Fitting a nanobody to an archaeal TIGR04076 family protein

The site on this target, a TIGR04076 family protein from Archaea, mixes hydrophobic and charged groups. Its strands present leucine, valine and phenylalanine close to aspartate and arginine, and a neighbouring helix and loop add more acidic side chains. A binder must cover the nonpolar patches while finding partners for the polar groups it shields from water.

The target sequence is: MDMAKYKVTIEVIDILGEGNCSMEQKVGDSYSYPEDRGKMCPSSFYVLYPWIMVMLSGGSFTEEGDGSDFMTTGCPDYLHQVVYRISRREVDE

The starting design, a nanobody of 113 residues, is: DVQLQASGGGSVQAGGSLRLSCVASQNLSSNWVLGWYRQVPGSQRERVALIFKDRIYYAGSVEGRFTISRDNAKNSIYLQMNNLKPEDSAVYYCRADREGEYWGQGTQVTVSS

Modelled complex:
């Protein structure tokens, strides 16, 4: 069977507003799914999980050039919104 | 890859204004993190202003004096800087981030008292 597999990486690329994320995440922090489950902010993981599943399944984002292997989105914490880049790469094995 | 070309810096007296421009080599859609940062020698680069989707953030030290904006038709980001102070003197860098982080080459702003 010739099936594509993907690795998904989530990177903190900014934190909006004043102060730090309540989970002490900082710009430059990076997480691999599924290896780093539980290491990122739980609220972020909850809202990112559908996007992670789209990435893992080989799905595409078509709005404004987001049909590629990456996207940006933010966590639900309006006061200290963490901005993530979610990206995937095809892996062998 | 995206190249960013920053311009509009210069020397002004305190109280003056400058408008910085940053032109991208390709379209900057709504999903880009776009911003202006500044750095003085010996210090870390600090965020001055940022746009992400419909949200705009300013550093407290520039709020009310600086305005960030974008023009998608021209692939450009701007920073209007009013009521400039000597402590605003720095090299200003534009940033665009989506599939990767891209920086302009910097433009010097010097504010004399």
């Amino acid at each position: 069977m010739d099936m594509a597999k993907y690795k998904v990486t989530i990177e903190v690329i900014d934190i909006l507003g004043e102060g730090n994320c309540s989970m002490e995440q900082k710009v430059g922090d990076s997480y691999s799914y599924p290896e780093d489950r539980g290491k990122m902010c739980p609220s972020s993981f909850y809202v990112l999980y559908p996007w992670i599943m789209v990435m893992l399944s080989g799905g595409s984002f078509t709005e404004e050039g987001d049909g590629s292997d990456f996207m940006t989105t933010g966590c639900p914490d309006y006061l200290h919104q963490v901005v993530y880049r979610i990206s995937r790469r095809e892996v062998d094995e | 890859d995206v190249q960013l070309q920053a311009s509009g810096g210069g020397s002004v007296q305190a109280g003056g204004s400058l408008r910085l421009s940053c032109v991208a080599s390709q379209n900057l859609s709504s999903n880009w993190v776009l911003g202006w940062y500044r750095q003085v020698p010996g210090s870390q680069r600090e965020r001055v202003a940022l746009i992400f989707k419909d949200r705009i953030y300013y550093a407290g030290s520039v709020e009310g004096r600086f305005t960030i904006s974008r023009d998608n038709a021209k692939n450009s980001i701007y920073l209007q800087m009013n009521n400039l102070k000597p402590e605003d003197s720095a090299v200003y860098y534009c940033r665009a981030d989506r599939e990767g982080e891209y920086w302009g080459q910097g433009t010097q702003v010097t504010v004399s008292s």

All structures and effects described here come from a prediction model's assessment of the interface, and none has been measured. Numbering runs sequentially along each chain, without an antibody numbering scheme, and residues belong to the binder unless identified as the target's. Each trial is compared with the baseline, the best design so far.

Trial 1 combines Tyr57Trp in CDR2 with Arg95Val in CDR3, and the variant ranks worse. In the baseline, Tyr57 lies against target Leu16 and Gly17, while Arg95 forms a salt bridge with target Asp14 and a hydrogen bond to the backbone of target Ile13. Valine can make neither bond, and tryptophan needs more room. The model cannot place the variant confidently, so these explanations are inferences.

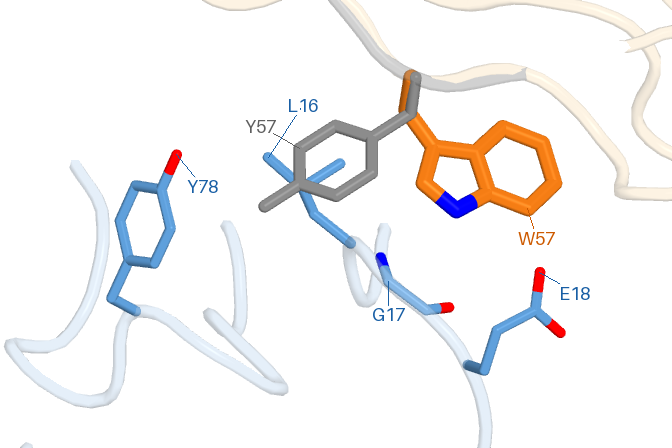
Tyr57Trp, overlaid on the baseline pose near target Leu16 and Gly17, with the old side chain gray, the new one orange and target residues blue. The close-ups each come from a single predicted structure, whose polar contacts are dashed; the text follows the consensus of the predictions, so the two can differ.

Trial 2 introduces Lys53Ile and Arg55Tyr in CDR2 and Gly100Ser in CDR3. Predicted affinity falls, and no reliable pose emerges. Lys53 and Gly100 only graze the target, whereas Arg55 rests on target Tyr78 and hydrogen bonds to its backbone and to target Gln81. A rigid ring may be unable to reproduce those bonds.

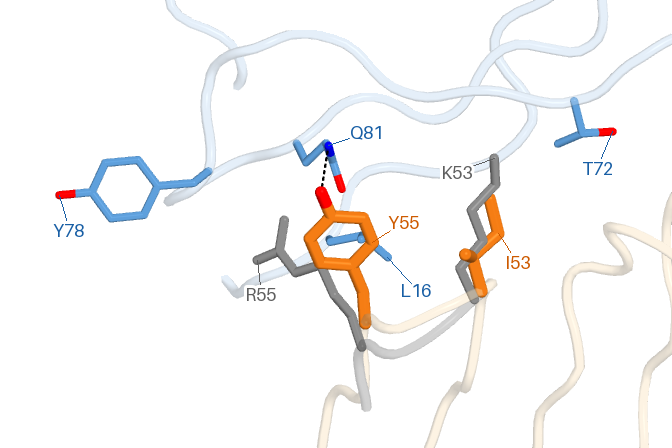
Arg55Tyr and Lys53Ile, with target Leu16, Thr72, Tyr78 and Gln81.

In trial 3, Leu50Ala in CDR2 joins Arg95Tyr and Glu99Gln in CDR3. The set is predicted to be neutral, and the baseline stays. Alanine nearly loses the contact Leu50 made with target Leu16, tyrosine gives up both bonds of Arg95, and glutamine still lies on target Phe70. Two framework hydrogen bonds disappear, while Val33 in CDR1 gains contact with target Val83. The Arg95 salt bridge thus appears dispensable in this combination.

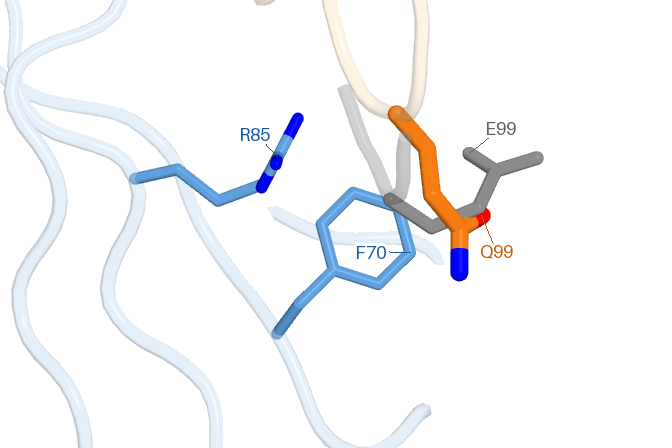
Glu99Gln beside target Phe70 and Arg85.

Trial 4 makes Phe52Asp in CDR2 with Asp97Leu and Arg98Tyr in CDR3, and is predicted to bind more weakly. Phe52 covers target Thr72, Thr73 and Val83, a patch where a carboxylate would probably be costly to bury. The other replacements remove salt bridges, from Asp97 to target Arg85 and from Arg98 to target Asp66. The new pose is uncertain.

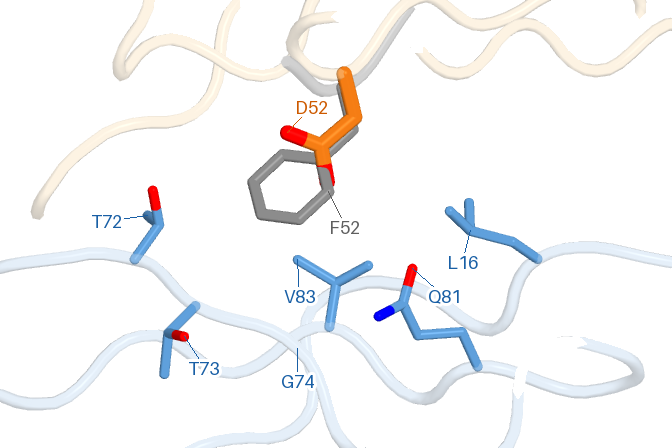
Phe52Asp, overlaid on the baseline pose near target Thr72, Thr73 and Val83.

Trial 5 pairs Phe52Asp with Tyr57Met. This design also ranks worse and lacks a dependable pose. The CDR3 salt bridges are left available, so the likely cost is the loss of two CDR2 rings, which covered target Val83 and Leu16 respectively.

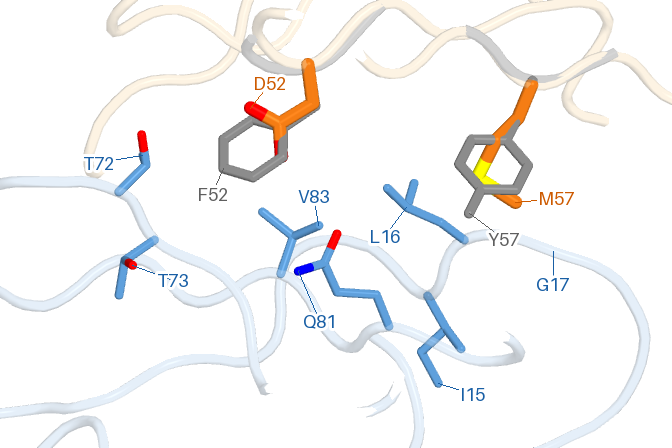
Phe52Asp and Tyr57Met, overlaid on the baseline pose by target Leu16, Gly17 and Val83.

With Ser30Thr in CDR1, Phe52Gln and Arg95Tyr, trial 6 is less likely to bind, by the model, which finds no settled pose. Threonine retains a hydroxyl like the one Ser30 offers target Glu64, and Arg95Tyr was tolerated in trial 3. Suspicion therefore falls on the polar glutamine over target Val83.

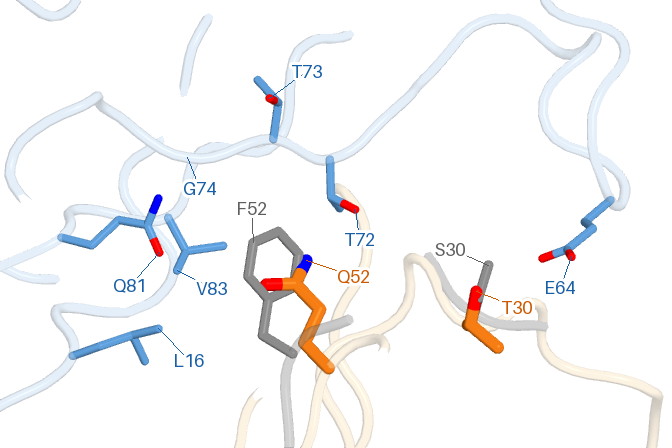
Phe52Gln and Ser30Thr, overlaid on the baseline pose with target Glu64, Thr72 and Val83.

Trial 7 tests Phe52Leu and Asp97Asn. The pair is predicted to be beneficial and is carried forward. Leucine covers the same target residues as phenylalanine. Asn97 exchanges the salt bridge to target Arg85 for hydrogen bonds to target Asp14 and the Ile13 backbone. An amide can donate such bonds where a carboxylate cannot, and it may also relieve repulsion from target Asp14. Framework residues Tyr37 and Arg47 lose their bonds to that aspartate, while Val33 comes to rest against it.

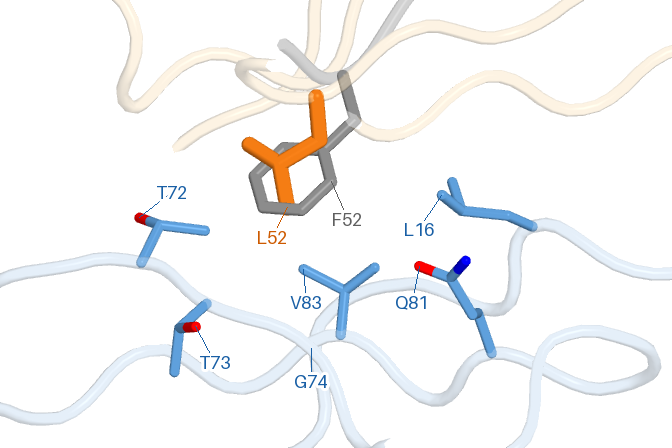
Phe52Leu facing target Thr72, Thr73 and Val83.

Trial 8 brings Tyr57Thr, Asn97Glu and Arg98Tyr, and predicted affinity falls sharply. In the new baseline, Tyr57 also hydrogen bonds to target Glu18, probably beyond the reach of threonine. Glutamate puts a negative charge near target Asp14, and Tyr98 cannot form the salt bridge to target Asp66. Any of these could explain why the model fails to position the binder with confidence.

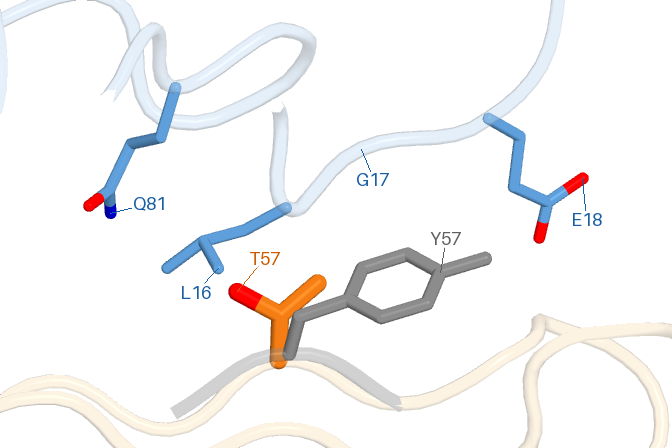
Tyr57Thr, overlaid on the baseline pose beside target Leu16, Gly17 and Glu18.

Trial 9 combines Lys53Gln and Tyr58Arg in CDR2 with Arg98Gln. It is predicted to bind more tightly and becomes the baseline. Position 53 keeps a hydrogen bond to the backbone of target Thr72, and position 58 makes no lasting contact before or after. Gln98 loses the salt bridge to target Asp66 but stays on target Phe70 and hydrogen bonds to target Thr72 and Arg85. Those bonds may outweigh the lost charge pairing, although the trial does not isolate their contribution.

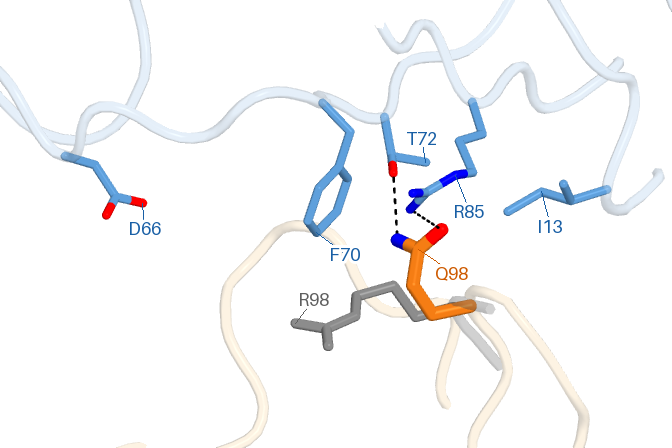
Arg98Gln among target Asp66, Phe70, Thr72 and Arg85.

Leu52Gly and Tyr57Val make up trial 10, which ranks far worse. Glycine leaves no side chain to cover target Val83, and valine offers target Leu16 and Gly17 much less surface than tyrosine does. No trustworthy pose remains, plausibly because both packing contacts shrink at once.

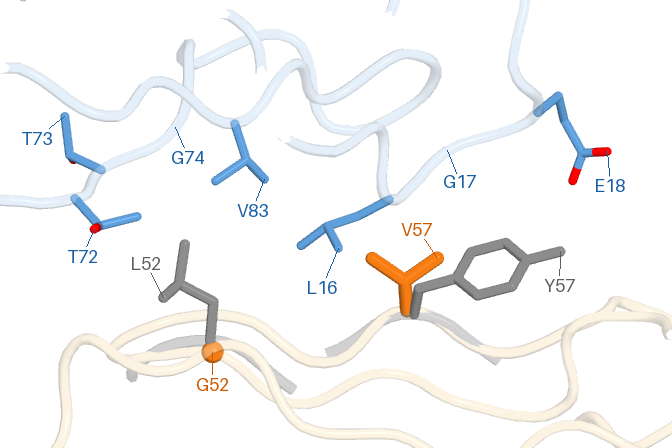
Tyr57Val and Leu52Gly, overlaid on the baseline pose with target Leu16, Gly17 and Val83.

Trial 11, Arg55Asn with Asn97Gly, is predicted to be strongly deleterious and has no well-defined pose. Arg55 in this baseline lies against target Gly74 and Gln81 and bonds to the Gly74 backbone, which a shorter side chain may not reach. Glycine removes the amide that engaged target Ile13 and Asp14. The two effects cannot be separated here.

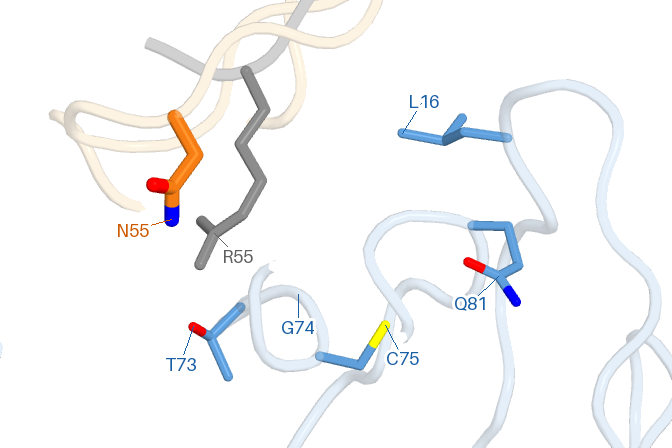
Arg55Asn near target Leu16, Gly74 and Gln81.

Trial 12 makes Leu52Gln and Tyr57His. The design is much less likely to bind, by the model, and its placement is unresolved. Both replacements raise polarity, over target Val83 and Leu16 respectively, and probably give these nonpolar groups poorer cover.

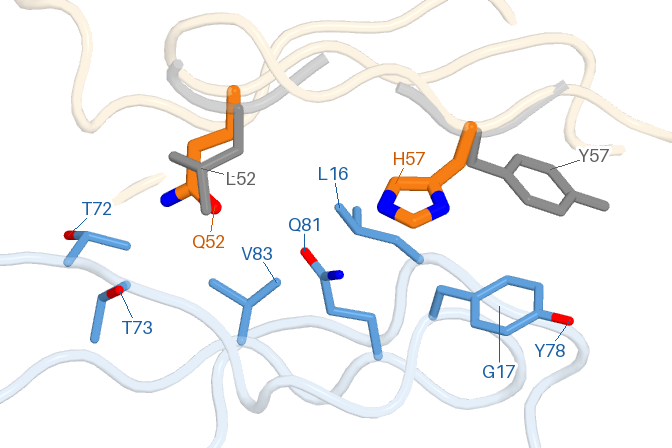
Leu52Gln and Tyr57His, overlaid on the baseline pose near target Leu16, Thr72 and Val83.

For trial 13, Asn31Leu in CDR1 accompanies Arg55Tyr and Asn97Tyr. Predicted affinity falls steeply, with no credible pose. Asn31 sits against target Phe70, Met71 and Thr72, and its side chain bonds to the Thr72 backbone, which leucine cannot do. The two tyrosines may also be too bulky to preserve the bonds to target Gly74, Ile13 and Asp14.

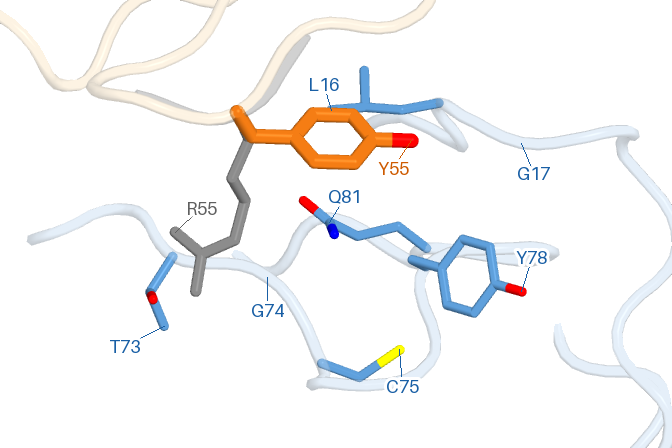
Arg55Tyr, overlaid on the baseline pose by target Gly74, Tyr78 and Gln81.

Trial 14 pairs Arg55Lys with Asn97Leu and is predicted to bind far more weakly. Lysine preserves the positive charge near target Gly74, whereas leucine cannot hydrogen bond to target Ile13 or Asp14. Position 97 is the likelier cause, though the uncertain pose leaves this open.

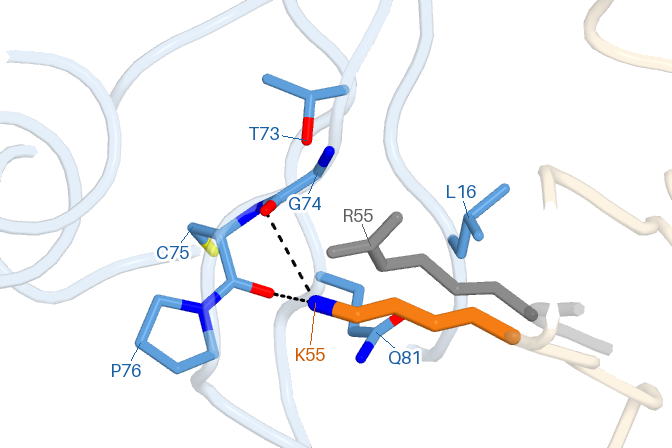
Arg55Lys with target Thr73, Gly74 and Gln81.

Trial 15 introduces Leu52Tyr, Tyr57Phe and Arg95Tyr, and ranks far worse. The replacements add a hydroxyl near target Val83, remove one near target Glu18, and give up the salt bridge to target Asp14. The model offers no firm pose. Since phenylalanine fits at 52 and Tyr95 was tolerated earlier, the position of the hydroxyls may matter.

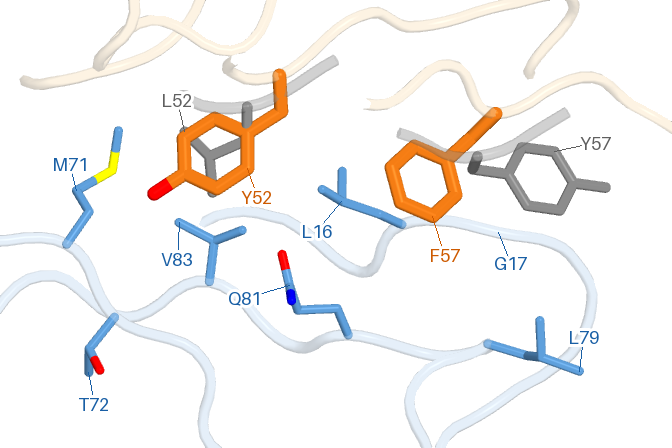
Leu52Tyr and Tyr57Phe near target Leu16, Gly17, Thr72 and Val83.

In trial 16, Val33Gly and Tyr57Ser are predicted to be highly deleterious. Val33 contacts target Asp14 and Val83, and glycine would leave a gap there. Serine keeps a hydroxyl but lacks the ring that lay on target Leu16 and Gly17. Lost packing is a reasonable explanation for the absence of a clear pose.

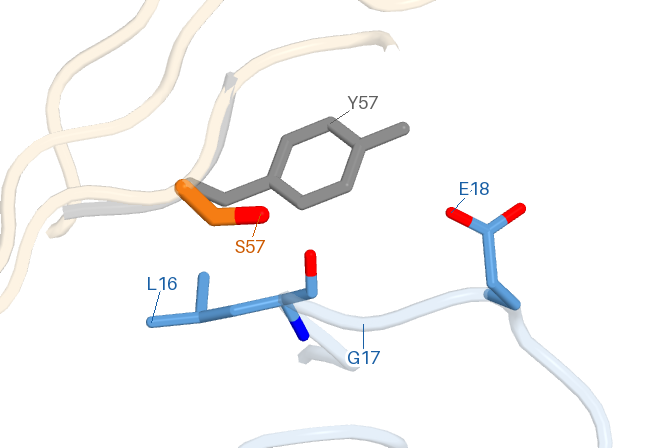
Tyr57Ser, overlaid on the baseline pose at target Leu16, Gly17 and Glu18.

Trial 17 combines Leu52Phe with Arg55Asn. Predicted affinity rises, and both are kept. The restored phenylalanine reaches target Leu16 as well as Thr73 and Val83, though it loses contact with target Thr72. Asn55 trades the contact with target Gly74 for packing against target Leu16 and Tyr78, with hydrogen bonds to target Gln81 and the Tyr78 backbone. Arg55Asn also appeared in trial 11, so that loss may have come from Gly97, or Asn55 may need Phe52 beside it.

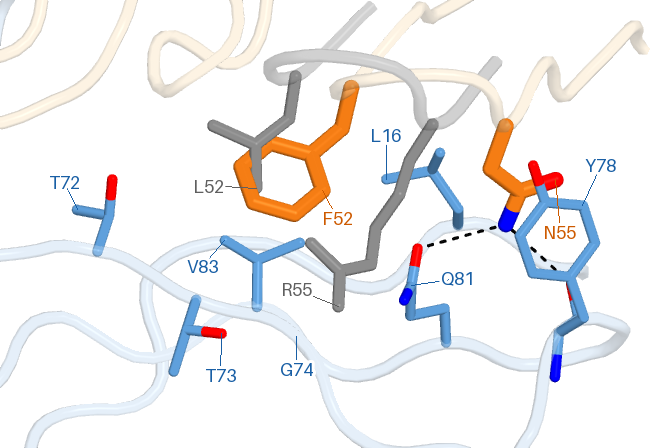
Leu52Phe and Arg55Asn with target Leu16, Tyr78, Gln81 and Val83.

With Val33Thr and Arg95Leu, trial 18 is far less likely to bind, by the model, and cannot be placed reliably. Threonine matches valine in shape but brings a hydroxyl toward target Val83, and leucine removes the salt bridge to target Asp14. Given trial 3, the lost bridge may not be the whole explanation.

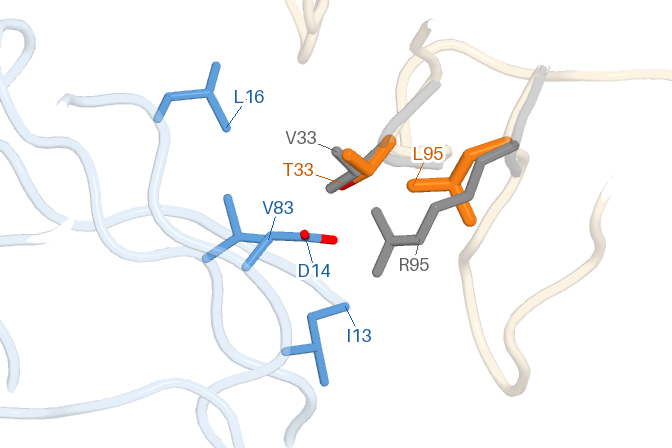
Val33Thr and Arg95Leu, overlaid on the baseline pose beside target Asp14 and Val83.

Trial 19 makes Asn31Arg, Gln53Lys and Gln98His. The variant ranks better and is retained. Where Asn31 hydrogen bonded to target Asp66, Arg31 forms a salt bridge, extends along target Glu64 and Gly65, and adds a bond to the Thr72 backbone. A long cation plausibly suits this acidic stretch. His98 keeps the glutamine's contacts with target Asp66, Phe70 and Arg85 but loses those with target Gly65 and Thr72. Lys53, like the glutamine before it, has little contact with the target.

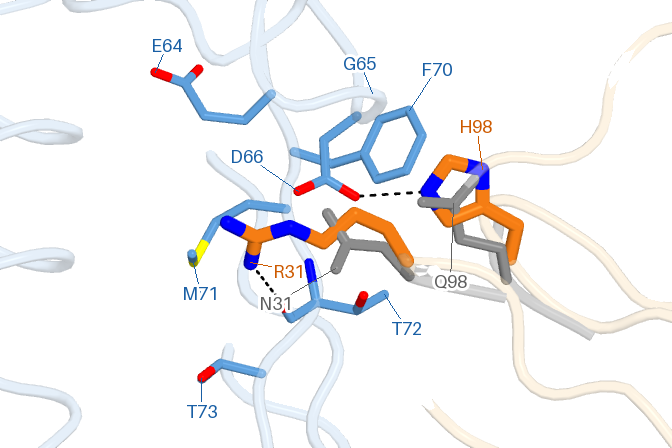
Gln98His and Asn31Arg with target Glu64, Gly65, Asp66 and Phe70.

The design from trial 19 is the best overall. It ranks far better than the start and has a confidently predicted interface. Its net replacements are Asn31Arg, Arg55Asn, Tyr58Arg, Asp97Asn and Arg98His.

Its sequence is: DVQLQASGGGSVQAGGSLRLSCVASQNLSSRWVLGWYRQVPGSQRERVALIFKDNIYRAGSVEGRFTISRDNAKNSIYLQMNNLKPEDSAVYYCRANHEGEYWGQGTQVTVSS

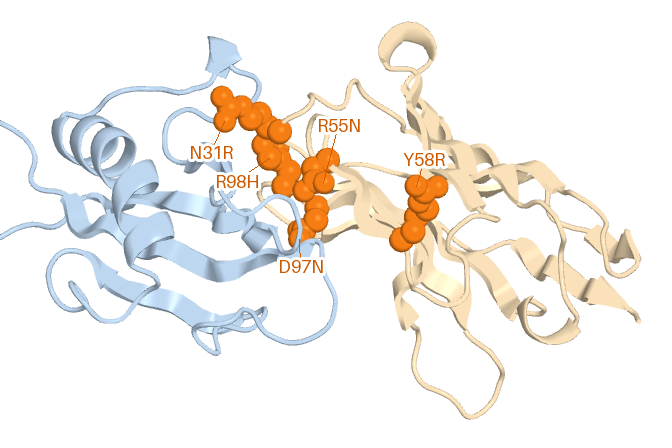
The final complex, with the target pale blue, the binder pale orange and side chains that differ from the start shown as orange spheres.

The predictions favor nonpolar cover for target Leu16 and Val83, supplied by phenylalanine or leucine at 52, valine at 33 and tyrosine at 57, whose hydroxyl can also reach target Glu18. Around that core they favor hydrogen bond donors: asparagine at 97 for target Ile13 and Asp14, and asparagine at 55, alongside Phe52, for target Tyr78 and Gln81. Arg95 pairs with target Asp14, although one combination tolerates its loss. Near target Asp66 and Phe70, the model prefers arginine at 31 and histidine or glutamine at 98.

The replacements to avoid, on these predictions, are polar residues or glycine at 52 and 33, anything tried in place of Tyr57, tyrosine at 55 or 98, and any exchange of Asn97 that removes its amide. Because every trial changes several residues, these preferences are inferred from combinations and may depend on their neighbours.